The starting design was a 113-residue nanobody with all three CDRs resting on a patch of loop, helix and strand on a bacterial ribosomal-protein-alanine acetyltransferase.

Target sequence: MIKTERLLIRQFNIDDIEALFSILSDKEVNKYLPWFVFTSIEETKNHLQKFYLDTNNNKNFYRYAVCLKENNIPIGYIHFENNNDSNDFGYGLKKEYWNKGIITEASKKL

Starting nanobody: QVQLQESGGGLVQPGGSLRLSCAASGTDFRYDQLGWYRQAPGKERELVASINSRGRTKYAESVEGRFTISRDNVKNTLYLQMNSLKPEDTAMYYCRDLMGSSWGQGTQVTVSS

The two are predicted to dock like this:
Amino acid sequence: MIKTERLLIRQFNIDDIEALFSILSDKEVNKYLPWFVFTSIEETKNHLQKFYLDTNNNKNFYRYAVCLKENNIPIGYIHFENNNDSNDFGYGLKKEYWNKGIITEASKKL
Amino acid sequence: QVQLQESGGGLVQPGGSLRLSCAASGTDFRYDQLGWYRQAPGKERELVASINSRGRTKYAESVEGRFTISRDNVKNTLYLQMNSLKPEDTAMYYCRDLMGSSWGQGTQVTVSS
């Protein structure tokens, strides 16, 4: 777990389903991303399991929840891979936290 | 992780058709979002067609009206029907979970007169 001024940066866990759904179902947050917005908790649970929980022990993947320090609730995510051929860096953030330096703050500590 | 196997590529004349298949093993696709990507030599990989768990589809402008993505959740298989093929469709084609990060070996499509 990494702590910043405003944030907790950690792995996702099973208690994060609702927060993750709120991020992935938001049309504006996902507008320019290649996937469809999520429409159900079932889709979200499937993604949480396969993309986050099942890969938490894989050292090639860094897949973090970006959480508010005050309540430990995810407001976004940051992903990158530790491999020689790729600079895959992705993030998502709830719209109410845009333009506040949140992703920059998180990235400096990673 | 899901293991994906692309097949159905080949050599075809302009105006011809091919149907690509993507079989998954290890888990089912039912709640996954899936897509077909392609990469021509010296070019970046691009998403050409995608489909969500409920069957909603999206297409790149360059293939819209000519390509059709579909899924069979019972057979755990993704398809790409490619009609009216053009030389610029020549590429290695890959299927993938839109939310995932692993790539298969792909299947080569070559459109040549």
């Amino acid at each position: 777990m990494i702590k910043t001024e405003r944030l907790l940066i950690r792995q996702f866990n099973i208690d994060d389903i609702e927060a993750l759904f709120s991020i992935l179902s938001d049309k504006e947050v996902n507008k320019y991303l290649p996937w469809f917005v999520f429409t159900s908790i079932e889709e979200t649970k499937n993604h949480l399991q396969k993309f986050y929980l099942d890969t938490n022990n894989n050292k090639n993947f860094y897949r973090y929840a970006v959480c508010l320090k005050e309540n430990n609730i995810p407001i976004g995510y940051i992903h990158f891979e530790n491999n020689n051929d790729s600079n895959d860096f992705g993030y998502g953030l709830k719209k109410e936290y845009w333009n506040k330096g949140i992703i920059t703050e998180a990235s400096k500590k990673l | 992780q899901v293991q994906l196997q692309e097949s159905g590529g080949g050599l075809v004349q302009p105006g011809g058709s091919l149907r690509l298949s993507c079989a998954a093993s290890g888990t089912d696709f039912r709640y996954d979002q899936l897509g077909w990507y392609r990469q021509a030599p010296g070019k970046e990989r691009e998403l050409v067609a995608s489909i969500n768990s409920r069957g909603r589809t999206k297409y790149a402008e360059s293939v819209e009206g000519r390509f059709t993505i579909s899924r069979d959740n019972v057979k755990n298989t993704l398809y790409l029907q490619m009609n009216s093929l053009k030389p610029e469709d020549t590429a290695m084609y890959y299927c993938r979970d839109l939310m995932g990060s692993s790539w298969g070996q792909g299947t080569q499509v070559t459109v040549s007169s």

All structures and outcomes here were computed, and none was tested at the bench. Numbering is sequential along each chain, not an antibody scheme.

The target's loop residue F36 was surrounded by binder Q33, S50, N52, R56, K58 and L98, while binder M99 nestled among target L24, W35, F38 and H47. CDR1 followed a target helix: binder Y31 lay against E42 and N46, D32 bonded to N46 and K50, and the D28 backbone also held K50. Binder S53, R54 and S101 hydrogen-bonded to target E43, T39 and R63, respectively.

Trial 1, Y31L+T57V+S101G, gave a much poorer predicted binder than the start. Leucine lost the tyrosine's packing against target E42 and N46, glycine could not bond to target R63, and position 57 stayed peripheral. The nanobody shifted, and its D28 and D32 lost their bonds to the helix.

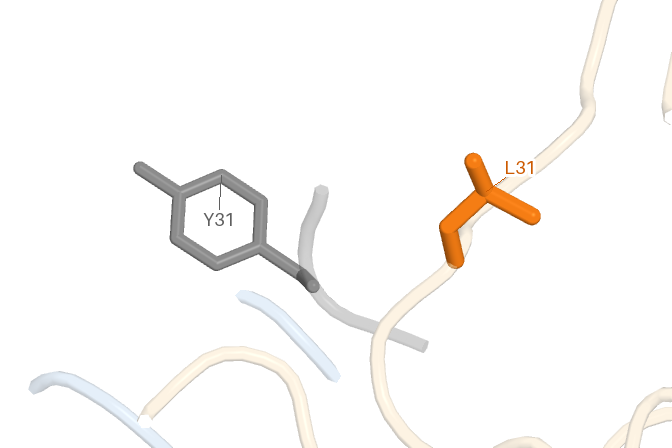
Y31L, with the old binder laid onto the new pose, the old side chain gray and the new one orange; target residues, blue in close-ups, are too distant to appear here. Dashes in these pictures mark polar contacts in a single prediction; some don't hold up in repeat predictions, and the text doesn't count them.

Trial 2, R30Y+K58G+S101R, was far less likely to bind, by the model. Y30 reached target K50, and R101 gained contacts including a salt bridge to target D88. But glycine largely let go of target F36, and in the shifted pose binder D28 and Y31 lost their helix contacts, which may have outweighed the gains.

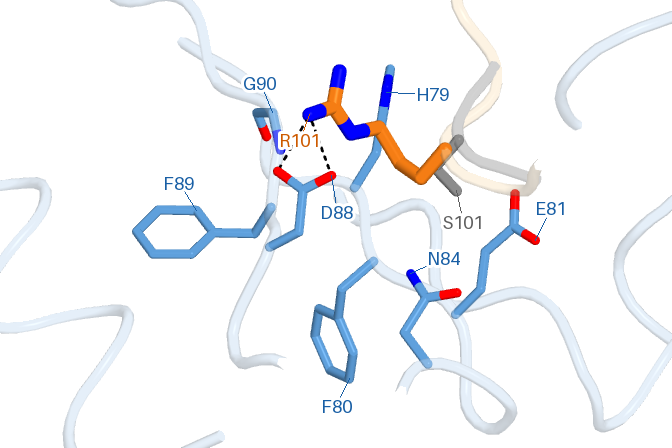
S101R near target H79, E81, D88 and G90, with the old binder laid onto the new pose.

In trial 3, Q33R+T57L+K58D was expected to reduce affinity sharply. The variant could not be placed reliably, so its contacts are unknown. Q33 had hydrogen-bonded to the backbone of target F36, and a longer, charged arginine may not have fitted there.

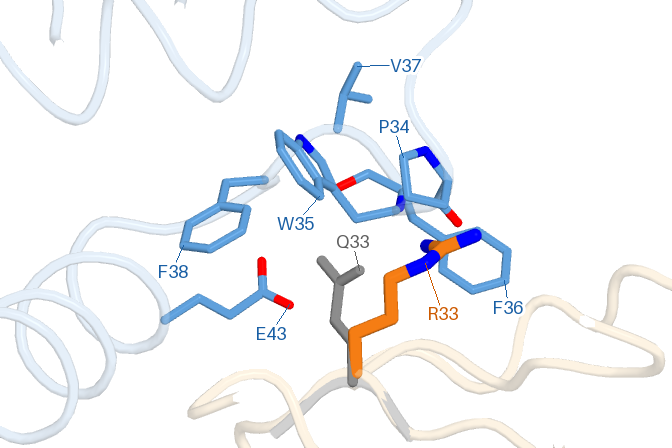
Q33R laid onto the earlier pose, near target W35, F36 and E43.

Trial 4, Y31D+D32E+S53D, produced a far poorer predicted binder. E32 kept the salt bridge to target K50 but not the bond to N46, and D31 lost the aromatic packing on the helix. D53 replaced a hydrogen bond to target E43 with a probably repulsive pairing of negative charges.

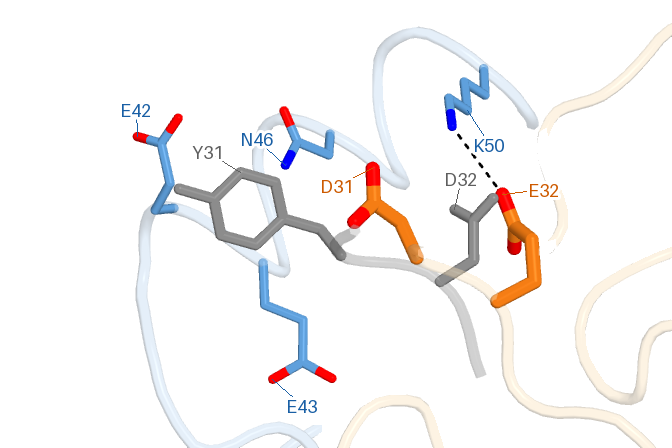
Y31D and D32E beside target E42, E43, N46 and K50.

Trial 5, R56D+K58R+M99F, was more likely to bind, by the model, and became the running best. Positions 56 and 58 stayed against target F36, and R58 added a hydrogen bond to the target's W35 backbone. F99 exchanged target L24 for F51 while keeping W35, F38 and H47, an aromatic pocket that plausibly suits another ring. Target E43 also changed partners, from binder S53 to Q33 and R54. No single mutation can take the credit.

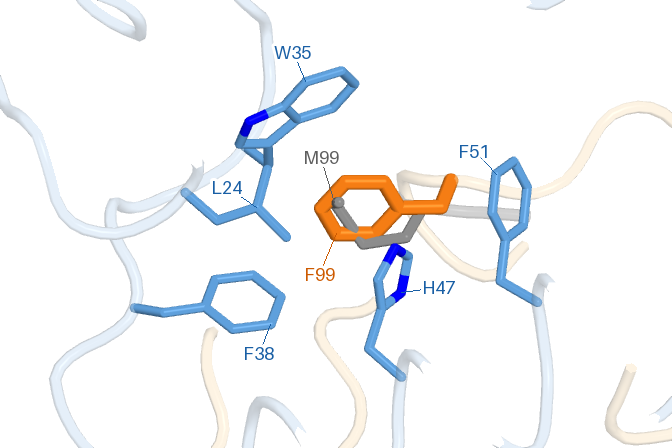
M99F among target L24, W35, F38, H47 and F51.

Built on that design, trial 6, N52E+R54Y+L98I, was expected to reduce affinity greatly. No dependable pose emerged. N52 and L98 had flanked target F36, and R54 had bonded to target T39 and E43, so several parts of the hold on the loop may have been disturbed together.

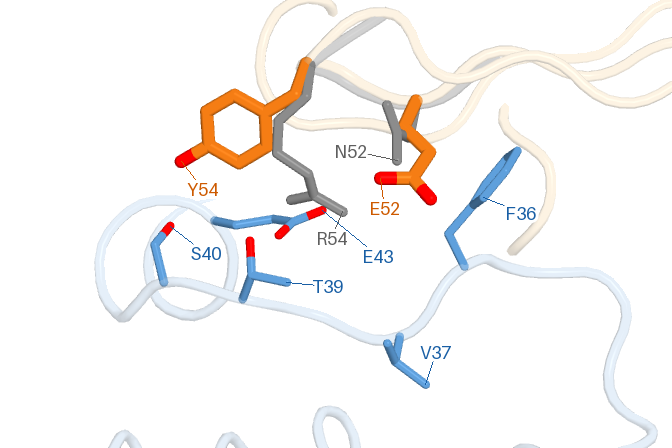
R54Y and N52E laid onto the earlier pose, near target F36, T39 and E43.

Trial 7, T57F+R58W+F99Q, yielded a poorer predicted binder. F57 only grazed target F36, and W58 lost the bond to the target's W35 backbone. Q99 hydrogen-bonded to target H47 and F51 but left W35 and F38, suggesting that polar bonds were a poor trade for filling the pocket.

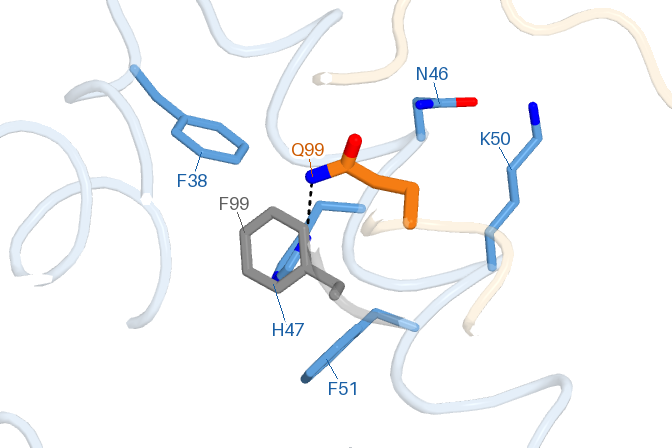
F99Q near target F38, H47, K50 and F51, with the old binder laid onto the new pose.

In trial 8, D28S+R54D was expected to enhance affinity, and both mutations joined the running best. S28 kept the backbone bond to target K50, while D54 kept the hydrogen bond to target T39 but gave up packing there and the salt bridge to E43. These contacts do not explain the gain.

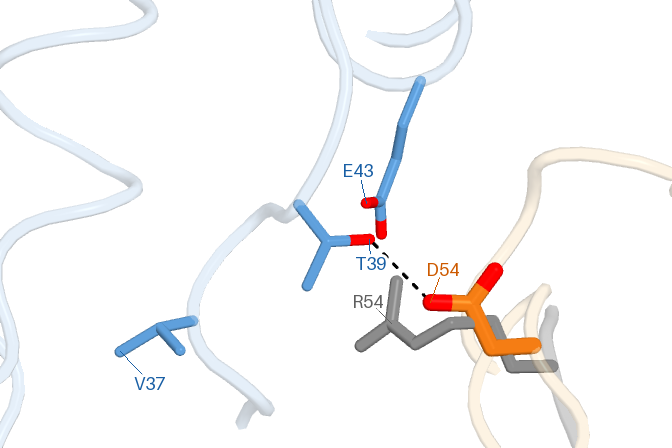
R54D beside target V37, T39 and E43.

Trial 9, R30K+S101T, left predicted affinity about the same and was not kept. Neither residue at position 30 engaged the target consistently. Binder S101 by now rested against target F61, and threonine traded that for packing and a hydrogen bond with target E81, apparently an even exchange.

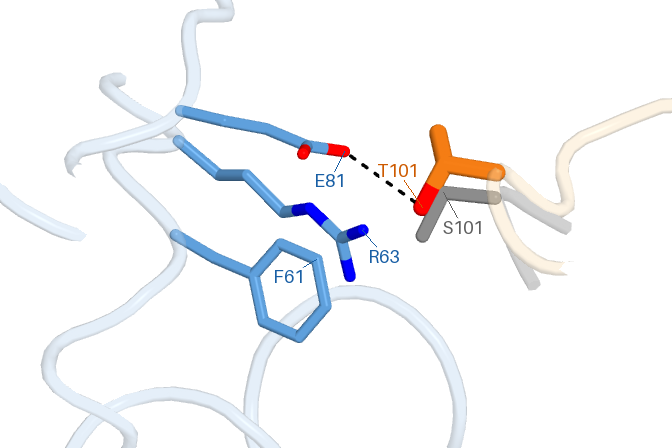
S101T with target F61, R63 and E81.

Trial 10, S28A+Y31R+F99V, made binding much less likely, by the model. A28 lost the backbone bond to target K50, and R31 retained only packing against target N46, where tyrosine had also covered E42 and E43 and made a backbone bond. The small V99 fell short of target F51, and binder R58 lost its bond to target W35.

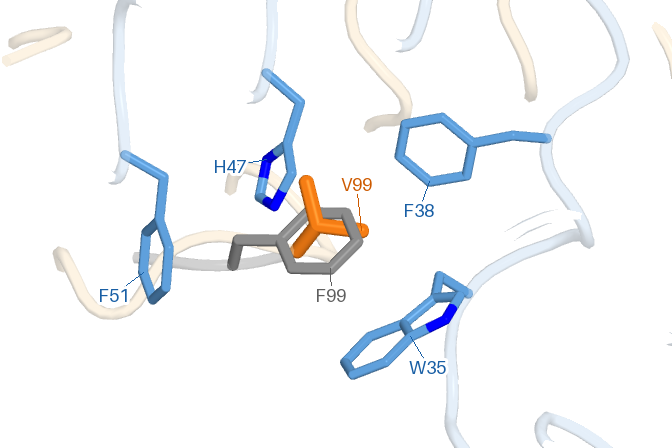
F99V among target W35, F38, H47 and F51.

Trial 11, R30K+S53P+S101T, gave a comparable predicted binder, leaving the running best unchanged. Proline sat more closely against target E43 than serine had, T101 stayed on target F61, and K30 remained out of contact.

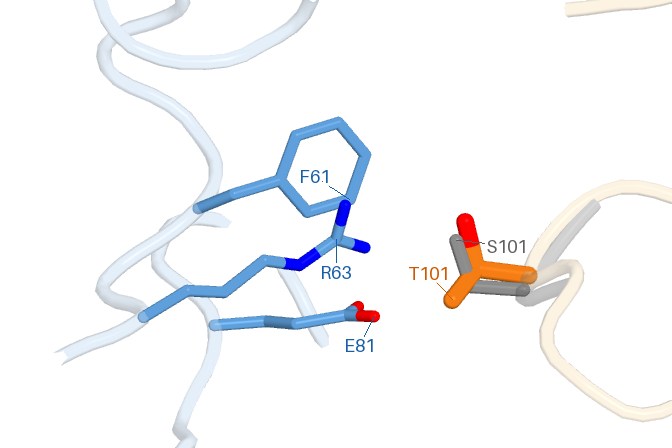
S101T beside target F61, R63 and E81.

In trial 12, S53P+S101T was again about as likely to bind as the running best, by the model, and was set aside. The same contacts with target E43 and F61 appeared without R30K, so the choice between arginine and lysine seemed immaterial.

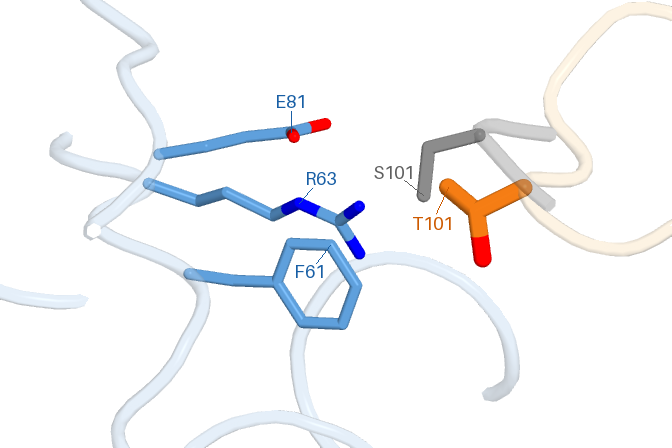
Target F61, R63 and E81 around the binder's S101T.

Trial 13, F29I+R30K, was expected to leave affinity essentially unchanged and was not carried forward. F29 had only brushed target K50, and neither new residue made a lasting contact, so there was probably little to lose.

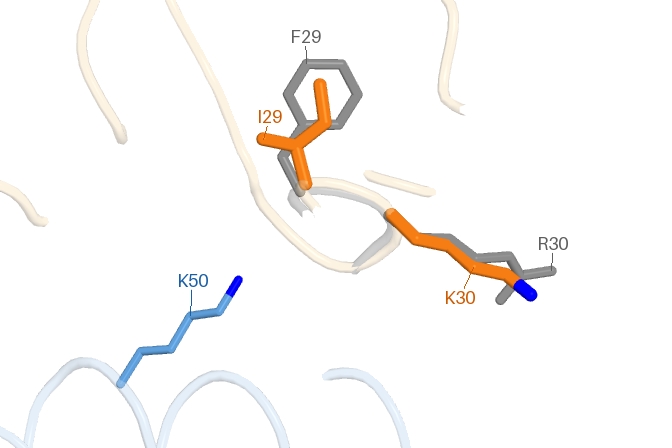
F29I and R30K with target K50.

Trial 14, F29I+S53P+S101T, was neither a better nor a poorer predicted binder, and the running best stood. I29 stayed off the target, P53 leaned on target E43, and T101 bonded to target E81 instead of lying against F61. Neither threonine arrangement had brought an evident advantage.

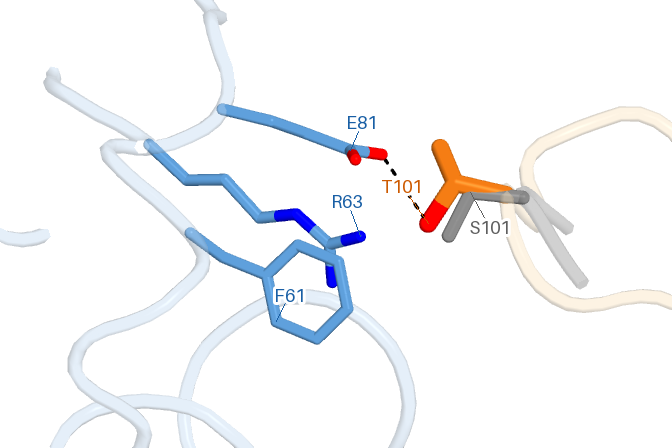
S101T near target F61, R63 and E81.

Trial 15, S28T+F99Y, was less likely to bind, by the model. T28 preserved the backbone bond to target K50, and Y99 touched the same pocket residues as phenylalanine, so the contacts offer no explanation. Burying a hydroxyl can be costly, but the branched threonine could equally have been responsible.

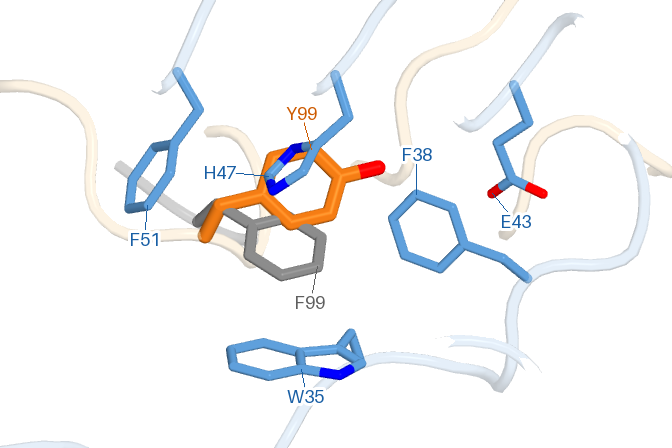
F99Y among target W35, F38, E43, H47 and F51.

With D32E+S50G+L98N, trial 16 was expected to reduce affinity severely. E32 maintained the bonds to target N46 and K50. However, G50 withdrew from target F36, the polar N98 only skimmed target W35 and F36, and binder R58 moved its backbone partner from target W35 to P34. Lost packing around the loop's rings seems the likeliest cause.

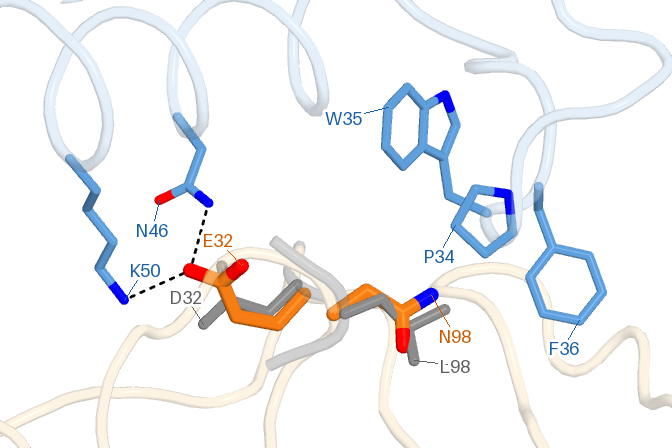
L98N and D32E with target P34, W35, F36, N46 and K50.

Trial 17, D32E+D54N+S101W, gave a poorer predicted binder. The bonds to target N46, K50 and T39 survived, E32 added packing against target K50, and W101 reached target T55 as well as F61. The added contact did not translate into a gain, and the reason is unclear.

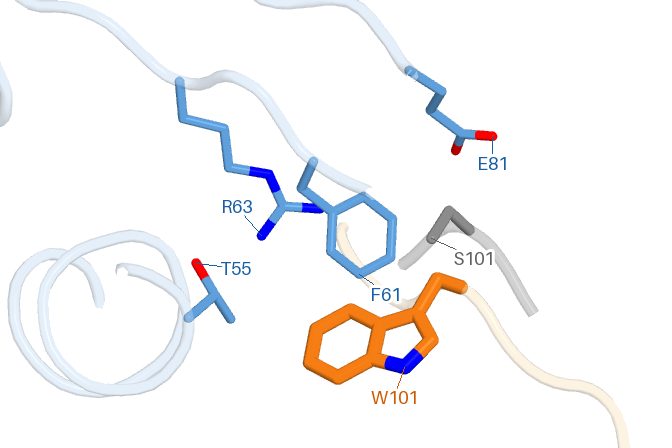
S101W beside target T55, F61, R63 and E81.

Trial 18, R58S+F99M, made binding less likely, by the model. Serine still touched target F36 but lost the bond to the W35 backbone, and methionine stayed in the pocket without reaching target F51. Both contacts had arrived in trial 5, which supports the value of R58 and F99 as a pair without separating them.

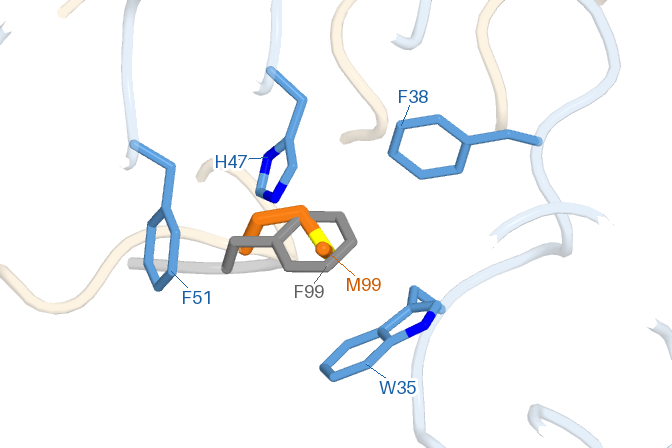
F99M among target W35, F38, H47 and F51.

The best design overall came from trial 8 and carried D28S+R54D+R56D+K58R+M99F. It was a far better predicted binder than the start, with a confidently modelled interface.

Final nanobody: QVQLQESGGGLVQPGGSLRLSCAASGTSFRYDQLGWYRQAPGKERELVASINSDGDTRYAESVEGRFTISRDNVKNTLYLQMNSLKPEDTAMYYCRDLFGSSWGQGTQVTVSS

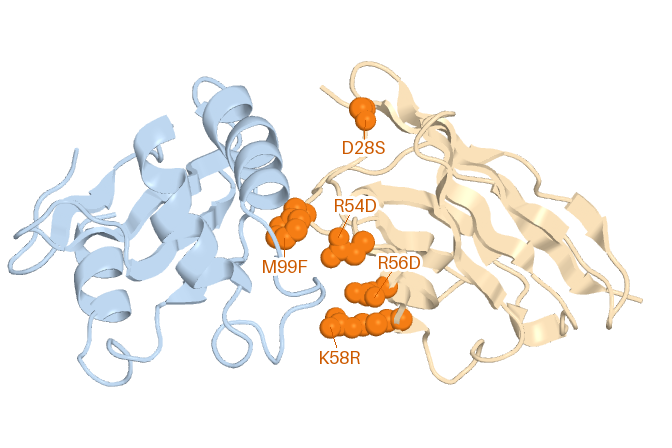
The final complex, with the target pale blue, the binder pale orange and the side chains that differ from the start as orange spheres.

For this target, the predictions favored a binder that enclosed the loop's F36 and filled the neighboring aromatic pocket. Binder Q33, S50, N52, D56, R58 and a hydrophobic L98 did the enclosing, with the long polar side chains of Q33 and R58 reaching the loop's backbone. At binder position 99, phenylalanine spanned target W35, F38, H47 and F51 without adding a polar group. Along the target helix, the favored set was an aromatic binder Y31, a short acidic D32 facing target N46 and K50, and a backbone bond from binder S28, while binder D54 held target T39.

The predictions argued against smaller or more polar residues at binder 99, a polar residue at 98, losing the ring at 31, glycines around target F36, and an acid at binder 53 beside target E43. Every variant with D32E also fared worse, though all these warnings rest on combined mutations. F29I, R30K, S53P and S101T were tolerated, while bulky residues at binder 101 added contacts without yielding a better predicted binder.